# Fitting a minibinder to a putative bacterial pterin-4-alpha-carbinolamine dehydratase

The binder covered one face of a helix on this putative pterin-4-alpha-carbinolamine dehydratase, along with the neighboring loop and strand. That surface mixes hydrophobic side chains with polar and charged ones, and the 90-residue minibinder met it with its second helix and a four-stranded sheet. All structures and effects described here came from comparing computed models, and none was measured.

Target sequence: MNPLDVHTIQQSLENLEGWSYEDDQLRKQYQFGDFSEALAFIVRVGLEAEKESHHPELKNVYNRVEIRLNTHDVGDKVTEKDLRLAGKIDKILR

Starting binder: MSEELREALEEAKEASKNPYEAEELATLVAEMYRKGFADGVEVIVRFPSSSEPGFKLILEGPDVAIEITLRRDPDDPSKWLLEVEPLPLQ

The two are predicted to dock like this:
Amino acid sequence: MNPLDVHTIQQSLENLEGWSYEDDQLRKQYQFGDFSEALAFIVRVGLEAEKESHHPELKNVYNRVEIRLNTHDVGDKVTEKDLRLAGKIDKILR
Amino acid sequence: MSEELREALEEAKEASKNPYEAEELATLVAEMYRKGFADGVEVIVRFPSSSEPGFKLILEGPDVAIEITLRRDPDDPSKWLLEVEPLPLQ
């Protein structure tokens, strides 16, 4: 498993709405109607991470959730695992 | 601890006897929040490492914290198990 270069990451992000690449991370923010909806989403994200054996950094403030992804095993850089999990997380809301 | 939270914890202990679909589990956790916690709950998420089983979620209220552990049902990979444990506030 190898870190992806910037061009590959940016090309992949064209297919991932709302995700950005910054500070060696993929990042996306979500906003929900209330905290209970955000909490349900957080649970669903955790279950996807468990299925993928790959976990995000997650921050929640009231009805907002920010997901940040990179891969610790390669020096906190973005890999294909991060892109795959980003896609799985987006599908929770479709 | 409020009576609503005590009831929610007892329901969660009964619920831990059964596996759940992911959407059902998310609903159960959100309902525990609604029954047991006022505004101002802090959520701390801990993801598993090679030495730590299950996905963990900590809900911290003013009088009590609970730890929720979510892991895959070893007998049915399409289902999830829930464990709920009260924690002392520190």

## Round 1: A26L, F47L and L57M

In the starting binder, Ala26 sat against target Ala40, Val43 and Arg44, loop residue Phe47 lay over target Gly46, His55 and Pro56, and Leu57 grazed target Leu39, Ile42 and Val43. The predicted affinity conferred by A26L, F47L and L57M fell far below that of the start. No reliable complex emerged. Crowding at position 26 or loss of the aromatic ring could have been responsible.

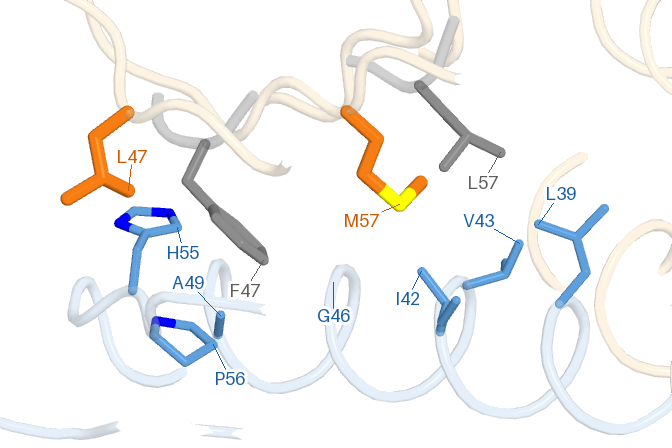
F47L and L57M, with old side chains gray, new ones orange and target residues, including Leu39, Gly46 and Pro56, blue. Here and below, any dashes link polar atoms that lie close in one sampled model; the text counts only contacts that most of the models share.

## Round 2: F47T and W80L

Next came F47T, in the same loop, and W80L, replacing a fourth-strand tryptophan that contacted target Leu47, Glu50 and Lys51. The pair hurt predicted binding. The binder could not be placed with confidence, perhaps because two broad aromatic surfaces had gone at once.

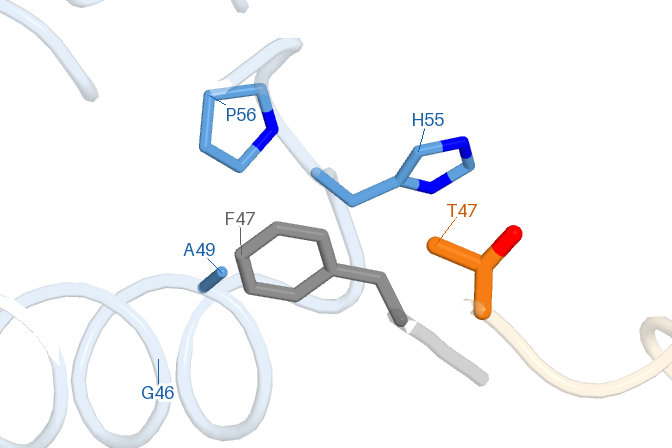
F47T, with the variant laid onto the earlier pose, near target Gly46, Ala49, His55 and Pro56.

## Round 3: F47W and W80Y

The same two binder residues, Phe47 over the target's loop and Trp80 against its helix, were exchanged for other aromatics. Together, F47W and W80Y improved predicted binding, and this design became the current lead.

Trp47 kept the phenylalanine's contacts, added target Ala49 and hydrogen-bonded to the backbone of Pro56, while Tyr80 retained only target Leu47. The indole probably drove the gain, since it offers a wider face and an NH donor, though it was not tested alone.

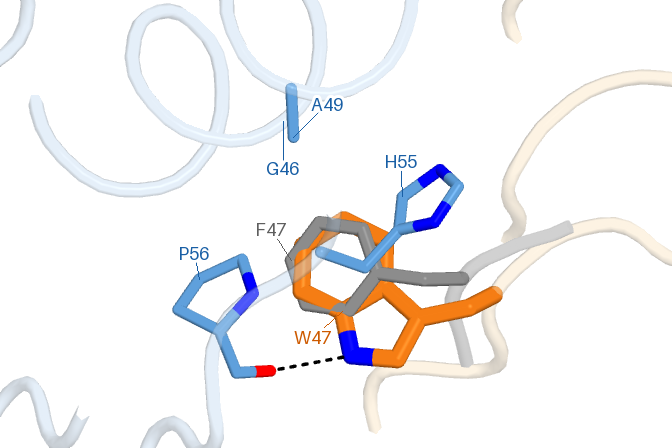
F47W beside target Gly46, Ala49, His55 and Pro56.

## Round 4: V43L

In the current lead, Val43 on the binder's first strand touched only target Phe35. Predicted affinity for the V43L variant went up, and the mutation was kept. Leucine reached target Leu39, Ile42 and Asn60 as well, suggesting that its extra length filled a largely hydrophobic space that valine left open.

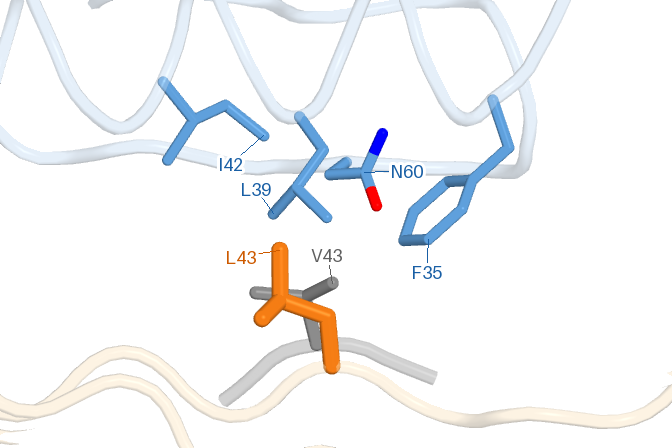
V43L among target Phe35, Leu39, Ile42 and Asn60.

## Round 5: L43V and F55W

L43V reversed that mutation, while F55W enlarged a second-strand residue lying along target Val43, Gly46, Leu47 and Glu50. The affinity predicted for this pair trailed the current lead's by a wide margin. Valine again reached only target Phe35, and Trp55 found no new partners. The reversal probably explained part of the loss, and the bulkier ring may have added to it.

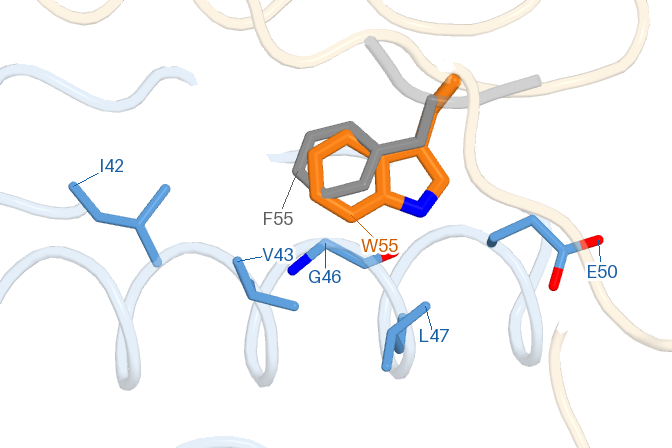
F55W alongside target Val43, Gly46, Leu47 and Glu50.

## Round 6: Y33I and W47V

Now consider Y33I and W47V. The binder's helical Tyr33 had covered target Phe35, Ser36 and Leu39, and Trp47 had spanned the patch around Pro56. The mutations weakened predicted binding. Ile33 lost target Ser36, and Val47 touched only target Leu58, with the hydrogen bond gone. New contacts from binder Ala30 and Val45 apparently could not replace the two rings.

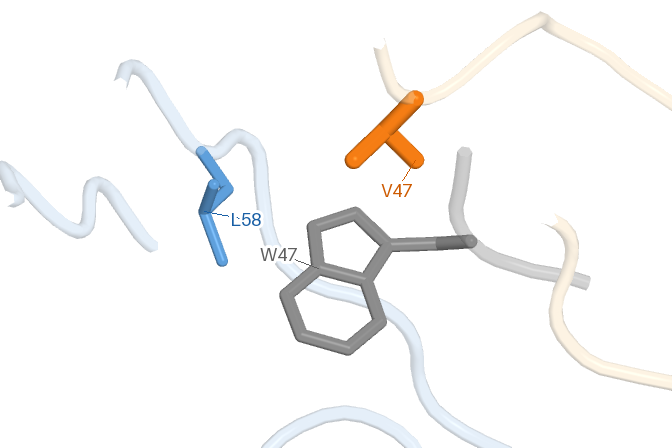
W47V, with the old binder laid onto the new pose, near target Leu58.

## Round 7: L59M and L70Y

Binder Leu59, on the second strand, met target Leu39, and Leu70, on the third, met target Val43 and Leu47. Introducing L59M and L70Y severely impaired predicted binding. The model gave no trustworthy arrangement, so I can only suspect that tyrosine was too large or too polar for this hydrophobic spot.

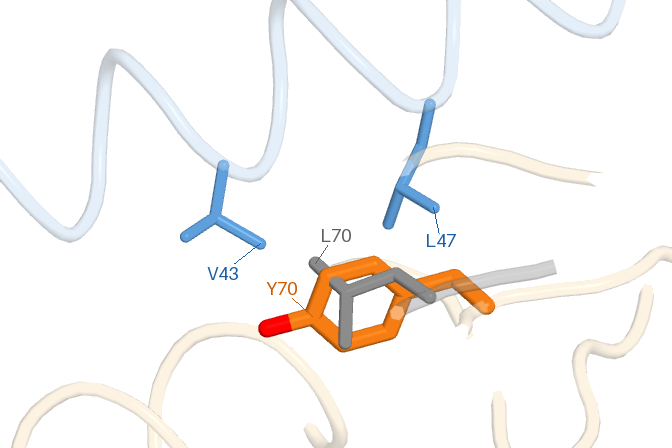
L70Y near target Val43 and Leu47.

## Round 8: Y80W and L81R

Binder Tyr80 touched just target Leu47, and its neighbor Leu81 had no consistent target contact. Predicted affinity for the Y80W, L81R variant rose sharply, making it the current lead.

The restored tryptophan regained target Glu50 and Lys51, whose long side chains can lie against an indole face. Arg81 made no lasting contact, so Trp80 was the likelier cause, although an indirect contribution from arginine remained possible.

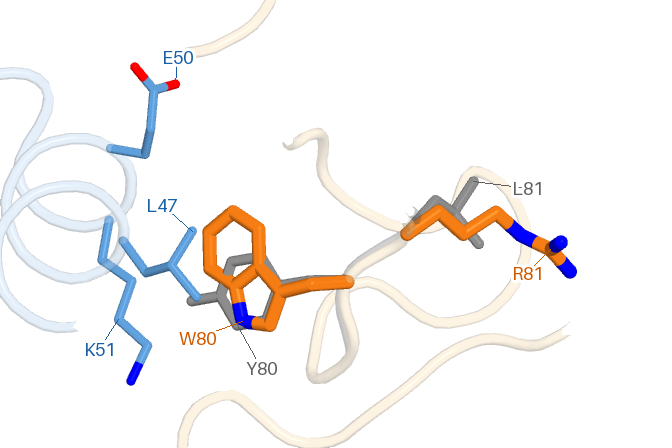
Y80W and L81R with target Leu47, Glu50 and Lys51.

## Round 9: V41M and W47L

In the binder's loops, Val41 rested on target Phe35, and Trp47 on Gly46, His55 and Pro56. The modelled affinity conferred by V41M and W47L was far below the current lead's. Met41 no longer held the target, and Leu47 kept only Pro56, without the hydrogen bond. Leucine seemed a poor substitute for a flat ring, though both mutations cost contacts.

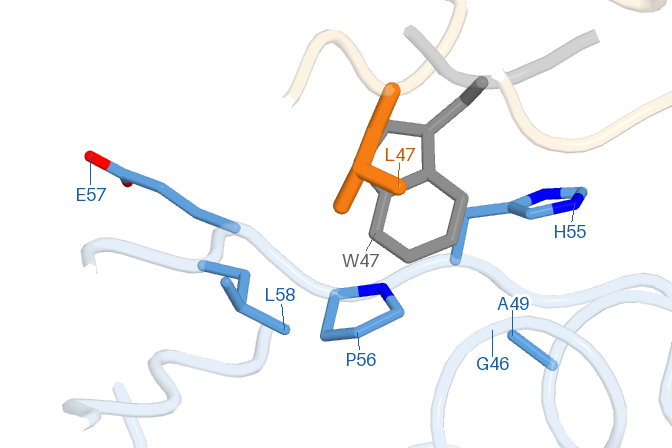
W47L near target Gly46, His55 and Pro56.

## Round 10: E23Q and L43E

E23Q altered a binder helix residue lying against target Arg44, and L43E replaced the leucine nestled among target Phe35, Leu39, Ile42 and Asn60. They hurt predicted binding badly. Gln23 hydrogen-bonded to Arg44, but Glu43 only skimmed the surface, while binder Glu42 formed a backbone hydrogen bond with target Tyr62. A carboxylate is costly to bury, which may have driven this rearrangement.

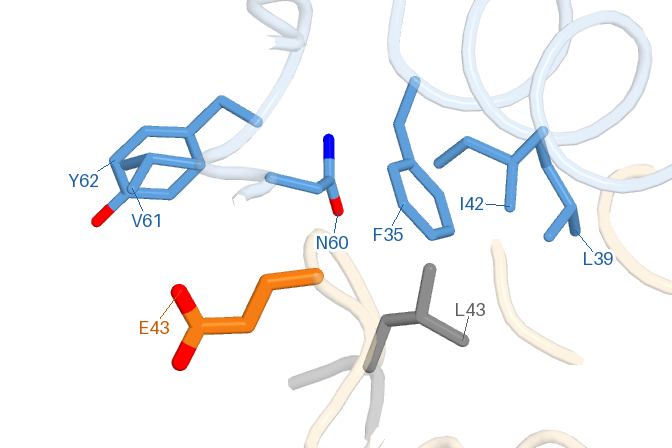
L43E with target Phe35, Leu39, Ile42, Asn60 and Tyr62.

## Round 11: M32F, E42K and V45T

Binder Met32, in the second helix, and Glu42, on the first strand, had no persistent target contacts, and nearby Val45 only brushed target Ile42 and Leu58. When introduced together, M32F, E42K and V45T improved predicted binding, and all were carried forward. The new residues were just as peripheral, although binder Trp47 recovered a contact with target Ala49. The contacts did not really explain the gain.

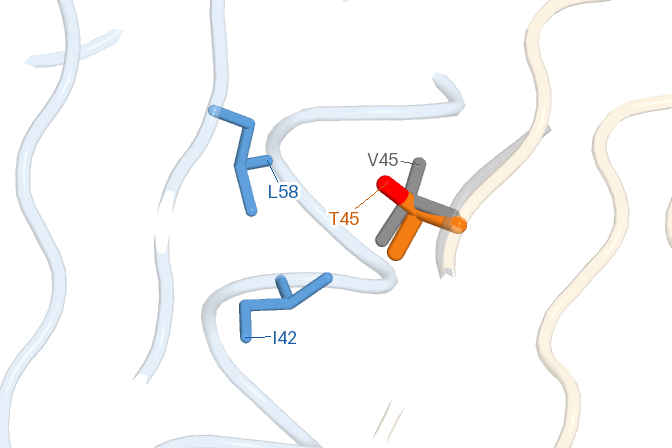
V45T near target Ile42 and Leu58.

## Round 12: V29W

Val29, on the binder's second helix, fitted against target Leu39 and Val43. Predicted affinity for the V29W variant dropped steeply, and no dependable binding mode was found. With the two helices so close, there was probably no room for an indole.

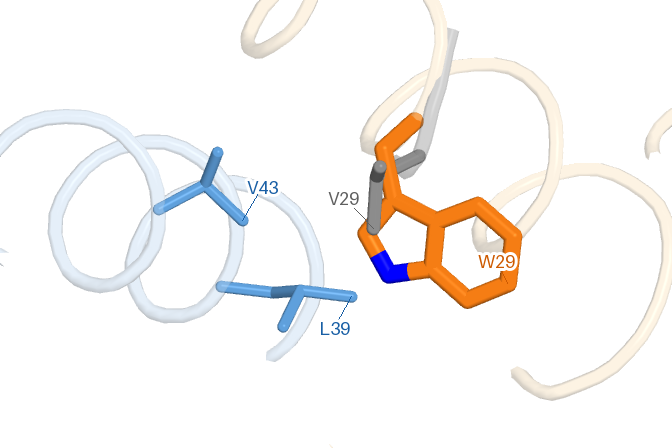
V29W near target Leu39 and Val43.

## Round 13: A26L and F55Q

Binder Ala26 faced target Ala40, Val43 and Arg44, while Phe55 lay over target Gly46. The affinity expected from A26L and F55Q lagged far behind the current lead's, and the model could not settle on a complex. Both designs containing A26L ended this way, suggesting a tight space at position 26, though neither isolated it.

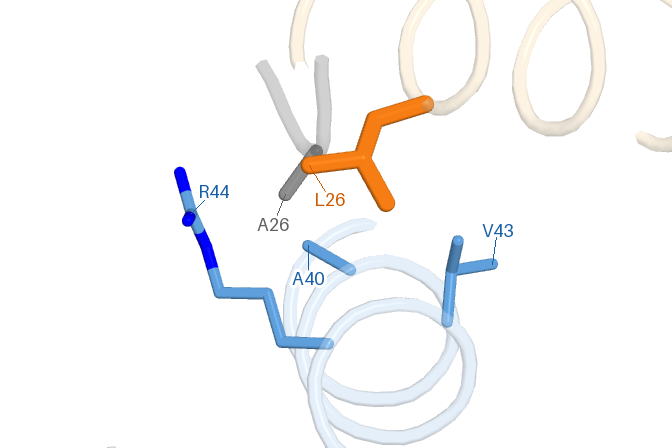
A26L near target Ala40, Val43 and Arg44.

## Round 14: Y33K, L43K and R72K

This round put lysine in place of binder Tyr33 and Leu43, both on the target's Phe35 and Leu39 patch, and Arg72, which lightly touched target Glu50 and Lys51. Predicted binding suffered greatly. Lys33 kept only target Phe35, Lys43 merely grazed Asn60, and Lys72 lost contact. The hydrophobic patch presumably offered the new charges little compensation for shedding water.

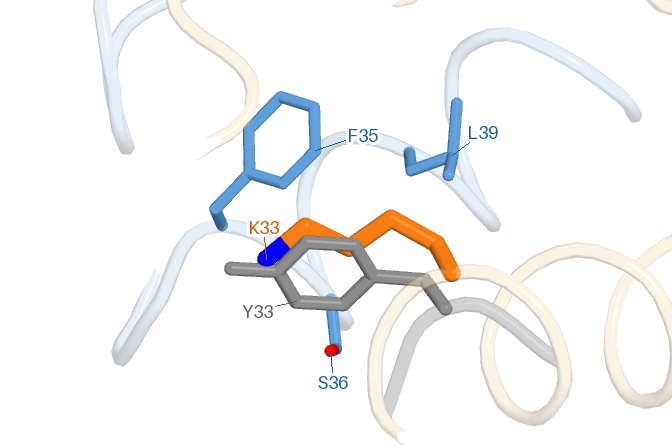
Y33K near target Phe35, Ser36 and Leu39.

## Round 15: Y33F, L43D and W47G

Binder Tyr33 and Leu43 shared target Phe35 and Leu39, and Trp47 stretched from target Gly46 to Leu58. Introducing Y33F, L43D and W47G drastically impaired predicted binding. The binder shifted, leaving Asp43 and Gly47 disengaged and Phe33 just brushing target Leu39. Losing the leucine and tryptophan together probably sufficed, so this said little about the tyrosine's hydroxyl.

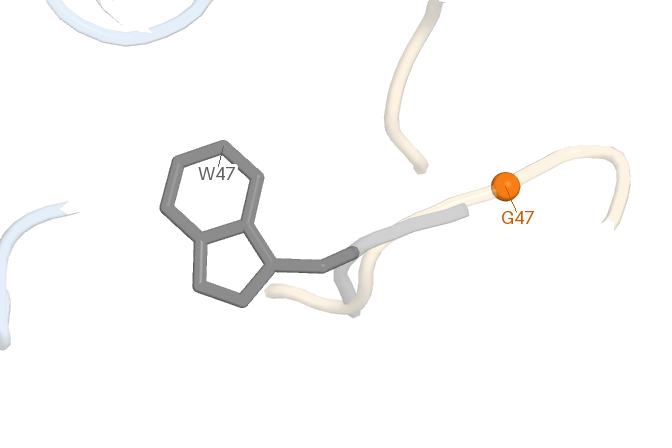
W47G, with the old binder laid onto the new pose and no target residue close enough to draw.

## Round 16: V29I, L43H and R81V

Binder Val29 contacted target Leu39 and Val43, Leu43 occupied its site beside target Phe35, and Arg81 had no regular partner. Predicted affinity for the V29I, L43H, R81V variant went down a long way.

Ile29 preserved the valine's contacts and Val81 stayed off the interface. His43 made only glancing contact with target Phe35 and Asn60, and binder Trp47 lost target Ala49 and His55. The polar imidazole was the likeliest cause.

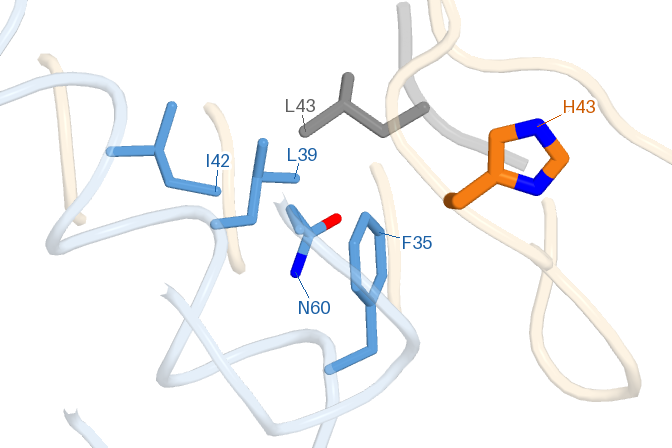
L43H with target Phe35, Leu39, Ile42 and Asn60.

## Round 17: A30L, Y33R and L43I

Binder Ala30 lightly touched target Ser36, Leu39 and Ala40, next to the patch held by Tyr33 and Leu43. The predicted affinity conferred by A30L, Y33R and L43I fell well short of the current lead's, a large loss.

Leu30 engaged its neighbors more fully, but binder Ala26 and Arg34 lost contacts, as if the helices had been wedged apart. Arg33 gave up target Ser36, and Ile43 missed target Ile42 and Asn60, hinting that leucine's shape mattered as well as its hydrophobicity.

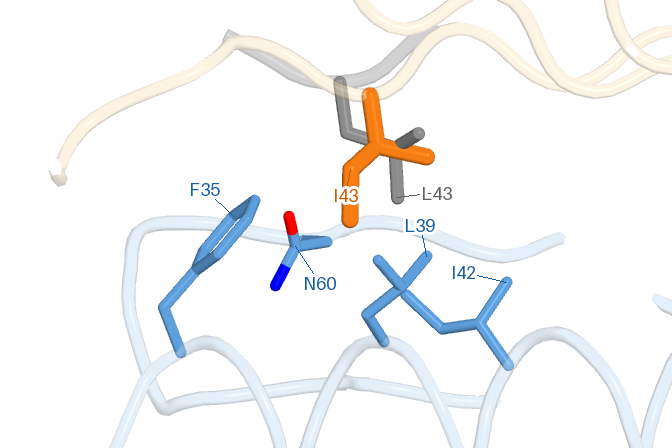
L43I among target Phe35, Leu39, Ile42 and Asn60.

## What the target wants from a binder

The best design came from round 11. It carried M32F, E42K, V43L, V45T, F47W and L81R, with Trp80 restored, and had a confidently modelled interface and far better predicted binding than the start.

Final binder: MSEELREALEEAKEASKNPYEAEELATLVAEFYRKGFADGVKLITRWPSSSEPGFKLILEGPDVAIEITLRRDPDDPSKWRLEVEPLPLQ

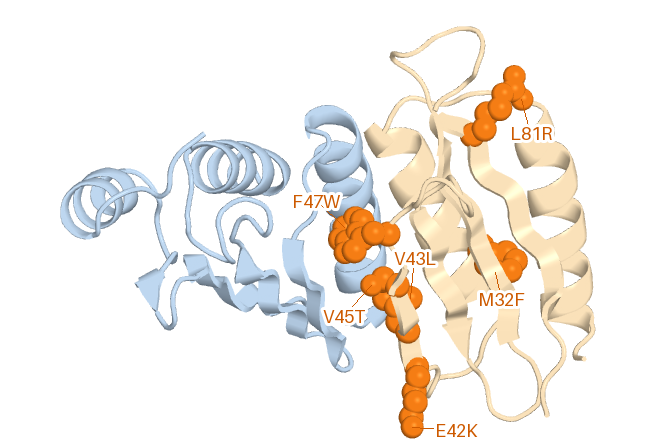
The final complex, with the target pale blue, the binder pale orange and side chains that differ from the start as orange spheres.

The predictions favored three anchors on the binder. Position 43 did best with leucine, reaching into the site formed by target Phe35, Leu39, Ile42 and Asn60. Position 47 favored tryptophan, covering target Gly46 and His55 and hydrogen-bonding to the Pro56 backbone. Position 80 favored another tryptophan, across target Leu47, Glu50 and Lys51. Only the leucine's benefit was shown in isolation.

Around these, the models supported keeping binder Ala26, Val29 and Ala30 small against the target helix, with Tyr33, Val41, Phe55, Leu59 and Leu70 completing the hydrophobic cover. They argued against bulk between the helices, most directly at position 29, against charged or polar side chains facing target Phe35 and Leu39, and against trading either tryptophan for something smaller.